# Interface edits in a minibinder against a YlxR domain-containing protein

## The starting design

The starting design is a helical minibinder of 87 residues that lies with its third helix against the target, a YlxR domain-containing protein from Bacillota. All structures and binding effects described here are computed predictions, and experiments might show otherwise.

Target sequence: MKKIPMRMCVVTRERYPKMELLRIVKTSDGIVVDKTGKVNGHGCYIKRDIEVLNKARKNKILNRIFECDIDESIYEEIEKNID

Starting binder sequence: GIIDELIEMLKDIRKEARKAAKKGKVTKKDLKKVRKMHRKQLKVASKHPDQDVREKFLELYATILARDAKEMYKAVTDLLKFAKSLQ

Co-folded model of the target and the binder:
Amino acid sequence: MKKIPMRMCVVTRERYPKMELLRIVKTSDGIVVDKTGKVNGHGCYIKRDIEVLNKARKNKILNRIFECDIDESIYEEIEKNID
Amino acid sequence: GIIDELIEMLKDIRKEARKAAKKGKVTKKDLKKVRKMHRKQLKVASKHPDQDVREKFLELYATILARDAKEMYKAVTDLLKFAKSLQ
């Protein structure tokens, strides 16, 4: 396989190059935004897009995927990484 | 191994997705059943040493939550192809 790693944005359900996505990880210590790609845990990906973030918040997609409450500070951190 | 076990679990989920597609809808009962099956699959997937493999199986969850039978069936079928490529 010589292709660019692709991942699905869990909100849009479309596949994008991994670098266009932000990784969110559930660790033993809670949910974190993983900017390095090296945080251990169960990770999912969300497109770096404000409308996508708003949809994730409204539809509680991360809550359902991780099966836990998602602190507002996590959404705020994701938003800071959308440029 | 882990991949063989994941393949067998995917076949079960695909069977449920096919039934839903034949009905033309994903009922609340169907969703609950498939989510339960997929939750068990994720526990098995968490044992795989490769993070990219573990996360690939998480992608299926998004399609289950969308409650679109055709999308779910396609996603499970694609994931089976991926899993078989790892054997």

Along helix 3, the binder's D52, E55 and E59 form salt bridges with a basic surface made of target R7, R15, K18 and R23. Farther along, binder Y61 and L65 rest on target I65. On the flanks, binder R39 in helix 2 pairs with target E67, and binder E71 in helix 4 with target R13. Each mutant carries an edit to the working design, the best binder up to that point, and is compared with it.

## Helix 3 along the target's strands

The edit E59I removes a glutamate that pairs with target R15, lies against target M8 and hydrogen-bonds to its backbone. With this edit, the binder is predicted to bind less strongly, so E59 stays. The mutant cannot be placed reliably on the target, but isoleucine can supply neither polar interaction, which may account for the loss.

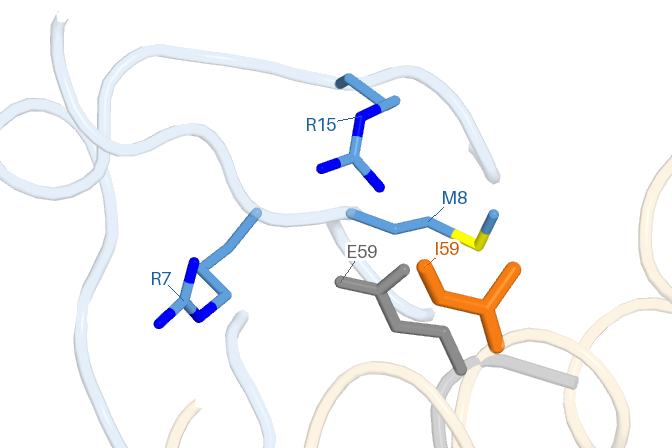
E59I laid onto the earlier design's pose near target R7, M8 and R15, with the old side chain gray, the new one orange and target residues blue. Throughout, dashed lines are the polar contacts of just the one model drawn; the discussion ignores those that don't recur across predictions.

E55D shortens an acid that pairs with target R23, packs against target G43 and Y45, and hydrogen-bonds to Y45 and the G43 backbone. The mutant is predicted to associate far more readily and becomes the working design. Aspartate keeps all these contacts, while binder R54 gains a hydrogen bond to target N40 and binder Q51 settles against target R23. One fewer methylene probably lets the helix seat better around the same carboxylate interactions.

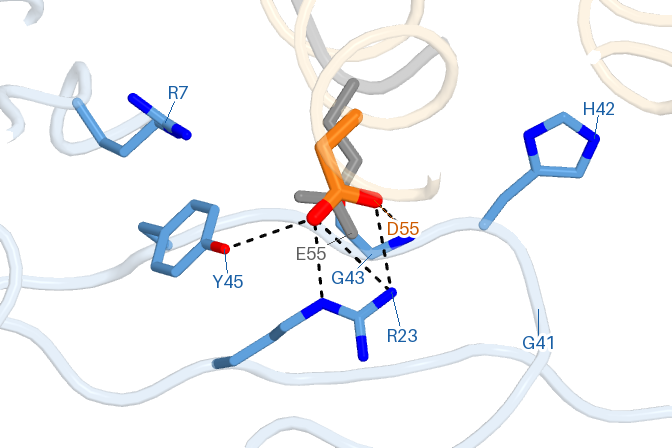
E55D among target R7, R23, G43 and Y45.

R54E reverses the charge of the arginine that now hydrogen-bonds to target N40. Modeling suggests a large loss of affinity, and R54 is retained. The glutamate touches and hydrogen-bonds to target H42, while binder Q51 loses its hydrogen bond to target R23. Another acid beside binder D55 may be unfavorable, though the contacts do not explain so large an effect.

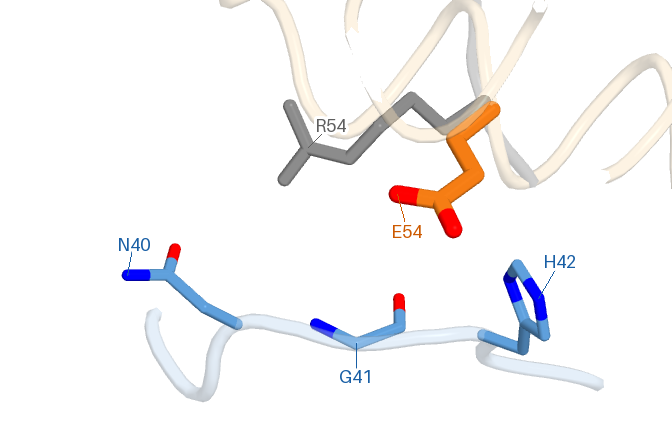
R54E beside target N40, G41 and H42.

## Helix 3 against the target's helix

L65E puts an acid in place of a leucine that lies on target R64 and I65 and hydrogen-bonds to R64 through its backbone. So edited, the binder is expected to bind less strongly, and leucine stays. The glutamate forms a salt bridge with target R64, but the leucine's packing disappears, as do binder Y61's contacts with target E67. The new ion pair apparently does not repay the lost nonpolar contact.

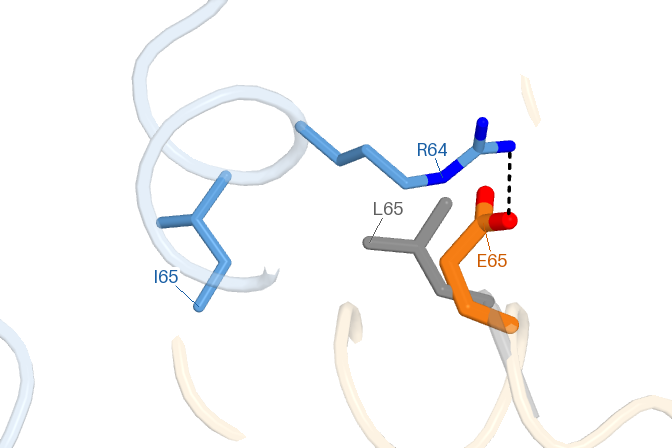
L65E opposite target R64 and I65.

L65K replaces the same leucine, against target R64 and I65, with a positive side chain. This mutant is computed to associate far less readily and is set aside. Its placement is too uncertain to assign contacts. Lysine plausibly gives up the leucine's packing and also repels target R64, which would explain why it fares worse than glutamate.

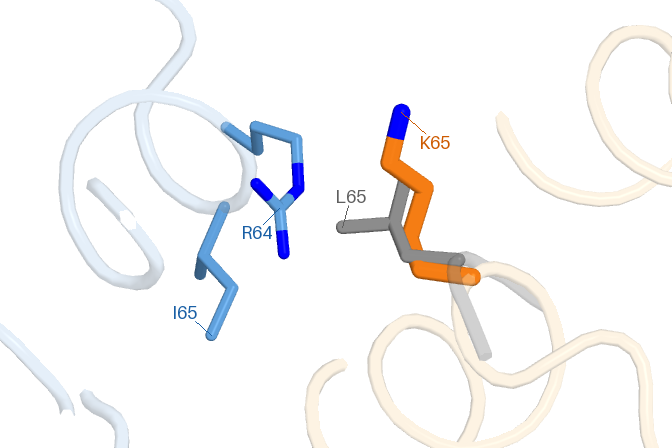
L65K with target R64 and I65.

## The basic surface and its neighboring loop

K56R exchanges a helix 3 lysine that sits near the like charges of target R7 and R15. Modeling suggests that the binder gains affinity, and the edit is carried forward. The arginine remains near target R15 but now packs against target R7. Binder R54 adds contacts with target G41 and H42, while binder E59 loses its hydrogen bond to target M8. Since the charge is unchanged, the added contacts are the likelier source of the gain.

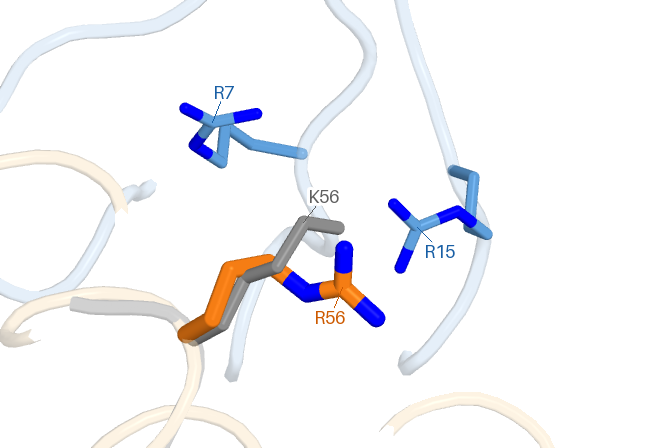
K56R near target R7 and R15.

R56Y substitutes a neutral ring for that arginine, which lies on target R7 and close to target R15. With tyrosine here, the binder is predicted to bind less strongly, so R56 remains. The ring finds no lasting contact, and binder R54 no longer rests on target H42. Relief from charge repulsion seems to be worth less than the lost packing.

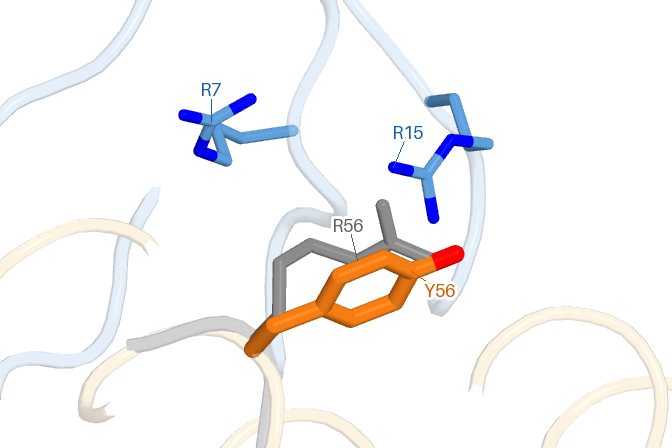
R56Y beside target R7 and R15.

R54H shortens an arginine that, in the working design, hydrogen-bonds to target N40 and the G41 backbone, rests on target H42 and lies near target R23. The mutant is predicted to associate less readily and is dropped. Histidine only grazes target G41 and H42, and binder Q51 trades its contacts with target R23 and G37 for a hydrogen bond to the G41 backbone. Histidine may lack the reach to engage this loop well.

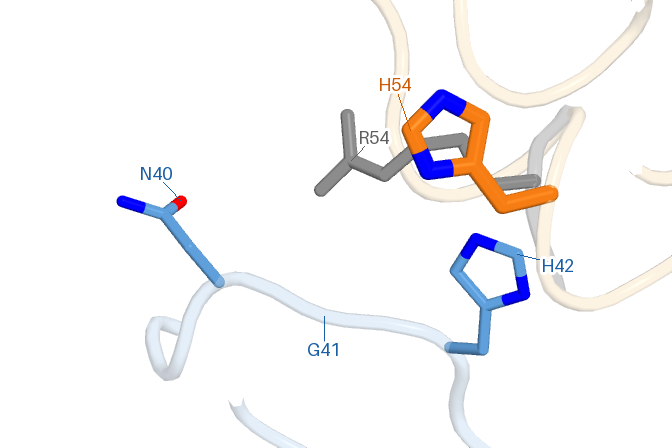
R54H next to target N40, G41 and H42.

## The helix 2 flank

R35H alters a helix 2 arginine that forms a salt bridge with target E67. In the model, the binder retains about the same affinity, and the edit is not adopted. Histidine makes no persistent contact, while binder D68 gains a salt bridge with target R13. The original pair appears dispensable in this setting, perhaps because binder R39 also meets target E67.

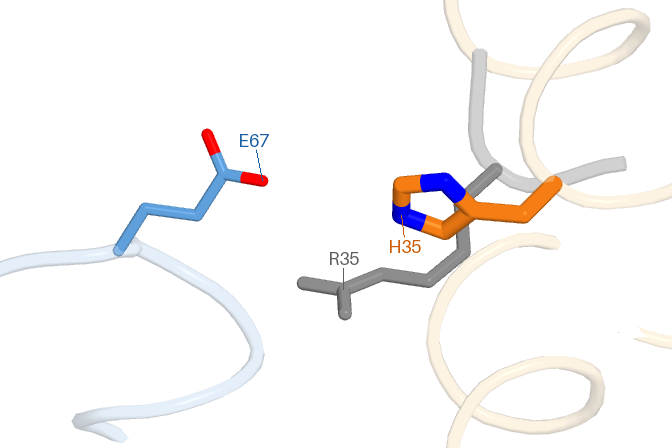
R35H near target E67.

## The acidic center of helix 3

D55E restores the longer acid where aspartate engages target R23, G43 and Y45, this time with binder R56 present. The edited binder is expected to bind far less strongly, so D55 stays. Glutamate still reaches target R23 and Y45 and adds a salt bridge to target R7, but it lets go of target G43, and binder R54 loses target N40. A close fit seems to matter more here than an additional ion pair.

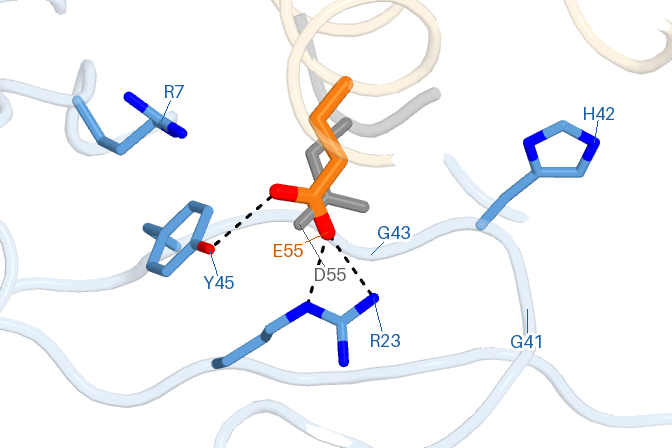
D55E among target R7, R23, G43 and Y45.

E59Q neutralizes the glutamate that rests on target M8 and pairs with target R15, with little change in shape. The mutant is computed to associate less readily and is not kept. Glutamine hydrogen-bonds to the target's M8 backbone and touches its C44, but the salt bridge is gone, as is that between binder D52 and target K18. Together with E59I, this points to a need for negative charge.

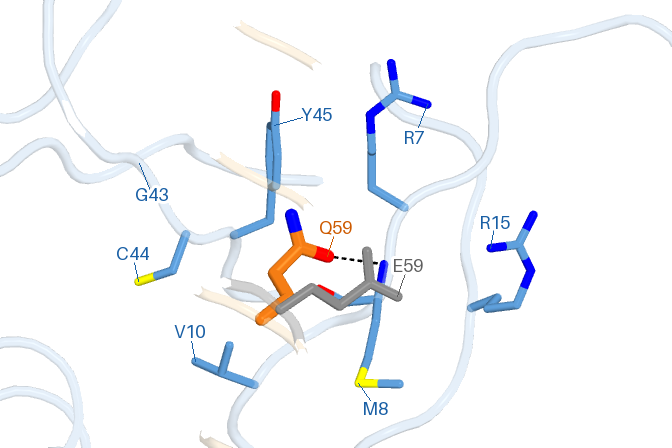
E59Q with target M8, R15 and C44.

## The patch around target I65

Y61A removes a helix 3 ring that lies against target I65 and E67 and hydrogen-bonds to the latter. Modeling suggests a gain in affinity, and A61 joins the working design. Alanine still touches target I65, binder R35 gains a hydrogen bond to the backbone of target R64, and binder A62 meets target R13. Some contacts of binder R54 and L58 lapse. The rigid ring may have kept this part of the binder from settling onto the target.

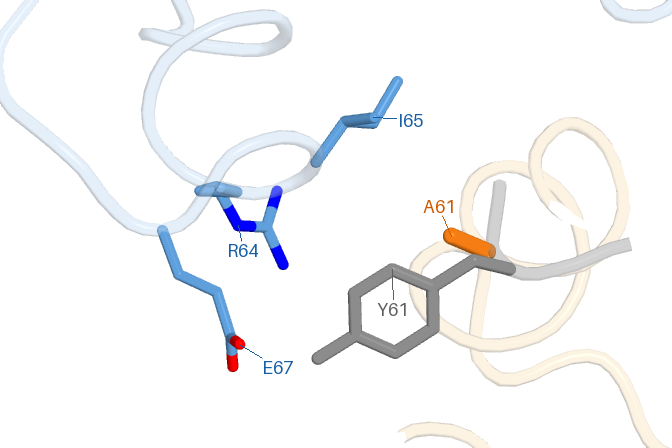
Y61A opposite target R64, I65 and E67.

L65Q introduces a neutral polar side chain where leucine covers target R64 and I65. With this edit, the binder is predicted to bind less strongly, and L65 is retained. Glutamine touches and hydrogen-bonds to target R64 but leaves I65. As with the two charged replacements, the likely cost is the loss of hydrophobic packing.

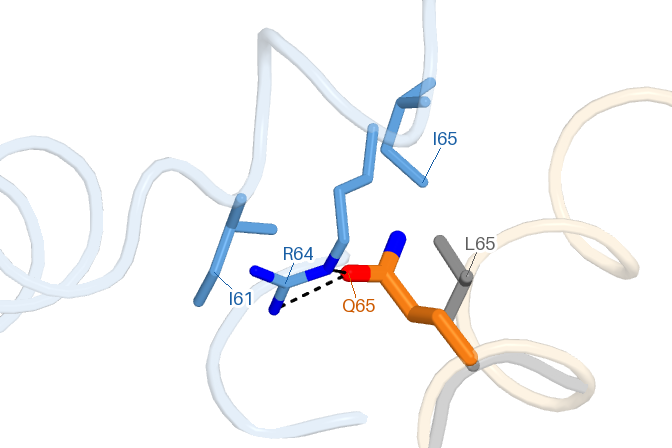
L65Q near target I61, R64 and I65.

## Around target R23 and H42

R54Y places an aromatic ring where arginine hydrogen-bonds to target N40. The mutant is predicted to associate about as readily as the working design, which keeps R54. Tyrosine lies against target H42 and hydrogen-bonds to it, while binder Q51 moves from target R23 and G37 to the backbone of target V39 and G41. These exchanges may balance out. Glutamate also reaches H42 from this position, so that contact alone cannot explain the tolerance.

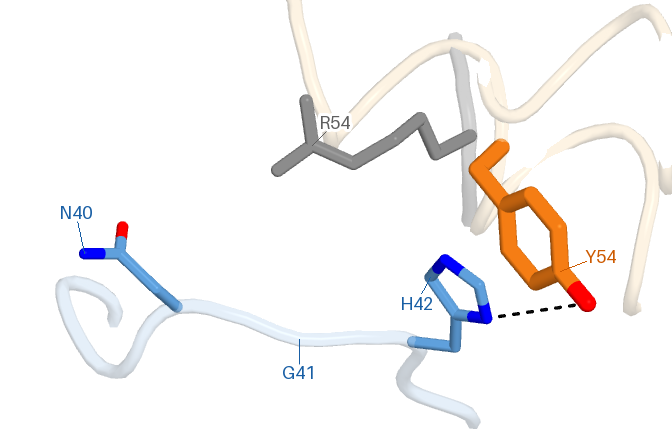
R54Y beside target N40, G41 and H42.

D55L swaps the carboxylate held by target R23, Y45 and the G43 backbone for a similarly branched hydrocarbon. Modeling indicates a large loss of affinity, and the edit is discarded. Leucine rests on target R7 and Y45 without any of the polar bonds, and binder Q51 loses its hold on target R23 and G37. The site probably needs a charged hydrogen-bond acceptor as well as a compact shape.

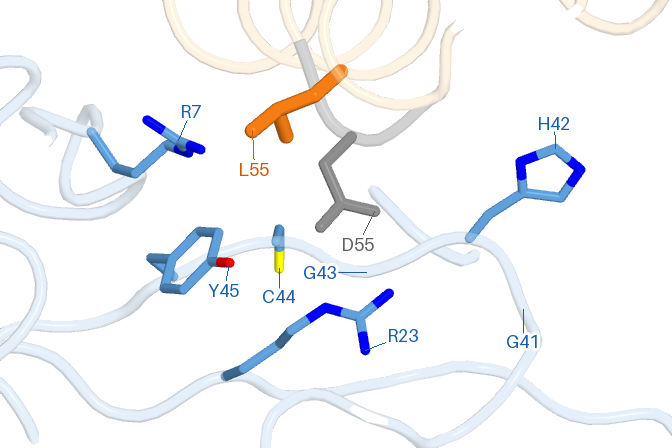
D55L among target R7, R23, G43 and Y45.

Q51M changes a glutamine early in helix 3 that lies against target R23 and hydrogen-bonds to it and to the target's G37 backbone. So edited, the binder is expected to bind about as strongly, and Q51 stays. Methionine keeps only the packing on R23, which suggests that the glutamine's hydrogen bonds bring little net benefit.

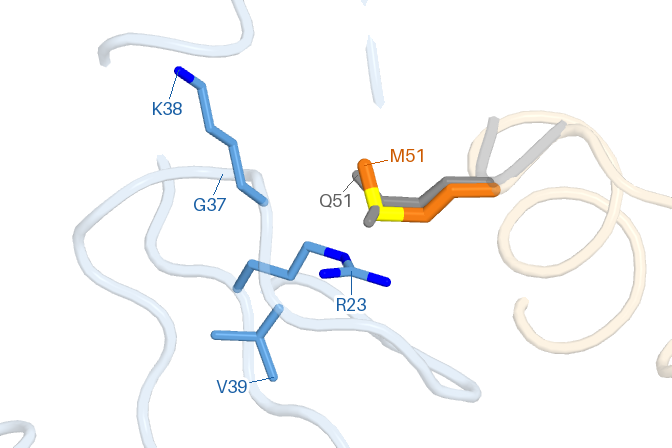
Q51M near target R23, G37, K38 and V39.

## The edge from target R64 to E67

A61M lengthens the small side chain that touches target I65. The mutant is computed to associate about as readily, leaving alanine in place. Methionine also rests on I65, while binder L58 regains target F66 and binder D52 loses its salt bridge to target K18. The position thus seems to accept a larger side chain, perhaps because methionine can bend where tyrosine's ring cannot.

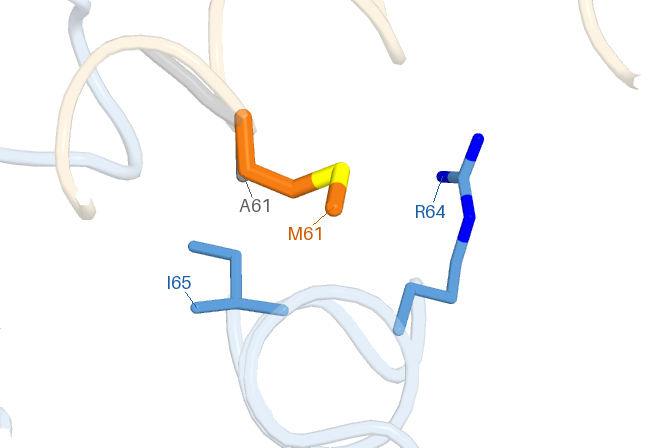
A61M opposite target R64 and I65.

R35A truncates the helix 2 arginine, which now both pairs with target E67 and hydrogen-bonds to the backbone of target R64. Modeling suggests that the binder loses affinity, so R35 is kept. Alanine has no stable contact with the target, and binder A61 comes away from target I65. The arginine may matter more since Y61A brought its hydrogen bond to R64. However, R35H and R35A are made in different working designs, so the effects of side chain and setting cannot be separated.

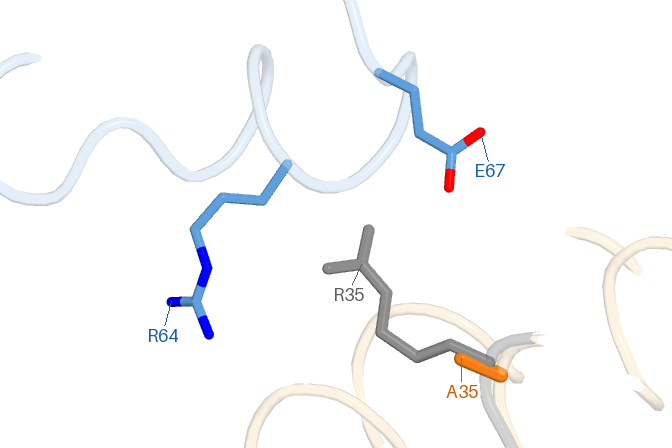
R35A near target R64 and E67.

## The whole interface

The best design overall is E55D+K56R+Y61A. It is predicted to bind far more strongly than the starting design, and its interface is modeled with confidence.

Final binder sequence: GIIDELIEMLKDIRKEARKAAKKGKVTKKDLKKVRKMHRKQLKVASKHPDQDVRDRFLELAATILARDAKEMYKAVTDLLKFAKSLQ

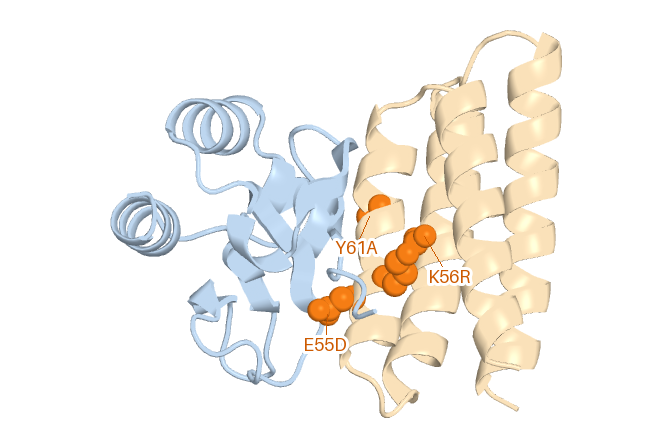
The final complex, with the target pale blue, the binder pale orange and the side chains of E55D+K56R+Y61A as orange spheres.

The predictions favor a helix that offers acids to the target's basic surface and nonpolar side chains to the patch around target I65. The strongest preference is for aspartate at binder position 55, where it meets target R23, Y45 and the G43 backbone. Position 59 favors glutamate opposite target R15, and position 65 leucine against target R64 and I65. Binder D52, L58, A62, R39 and E71 also line the interface, but their preferences are untested.

Around this center, arginine is favored at binder position 56, despite the nearby positive charges, and at position 35 once A61 is present. Position 54 accepts arginine or tyrosine, position 61 alanine or methionine, and position 51 glutamine or methionine.

The predictions disfavor a longer acid or a hydrocarbon at 55, a neutral residue at 59, and polar or charged residues at 65, especially lysine. They also weigh against glutamate or histidine at 54, tyrosine at 56 or 61, and alanine at 35. On this target, a new salt bridge or hydrogen bond is not expected to help when it displaces a side chain that already fits well.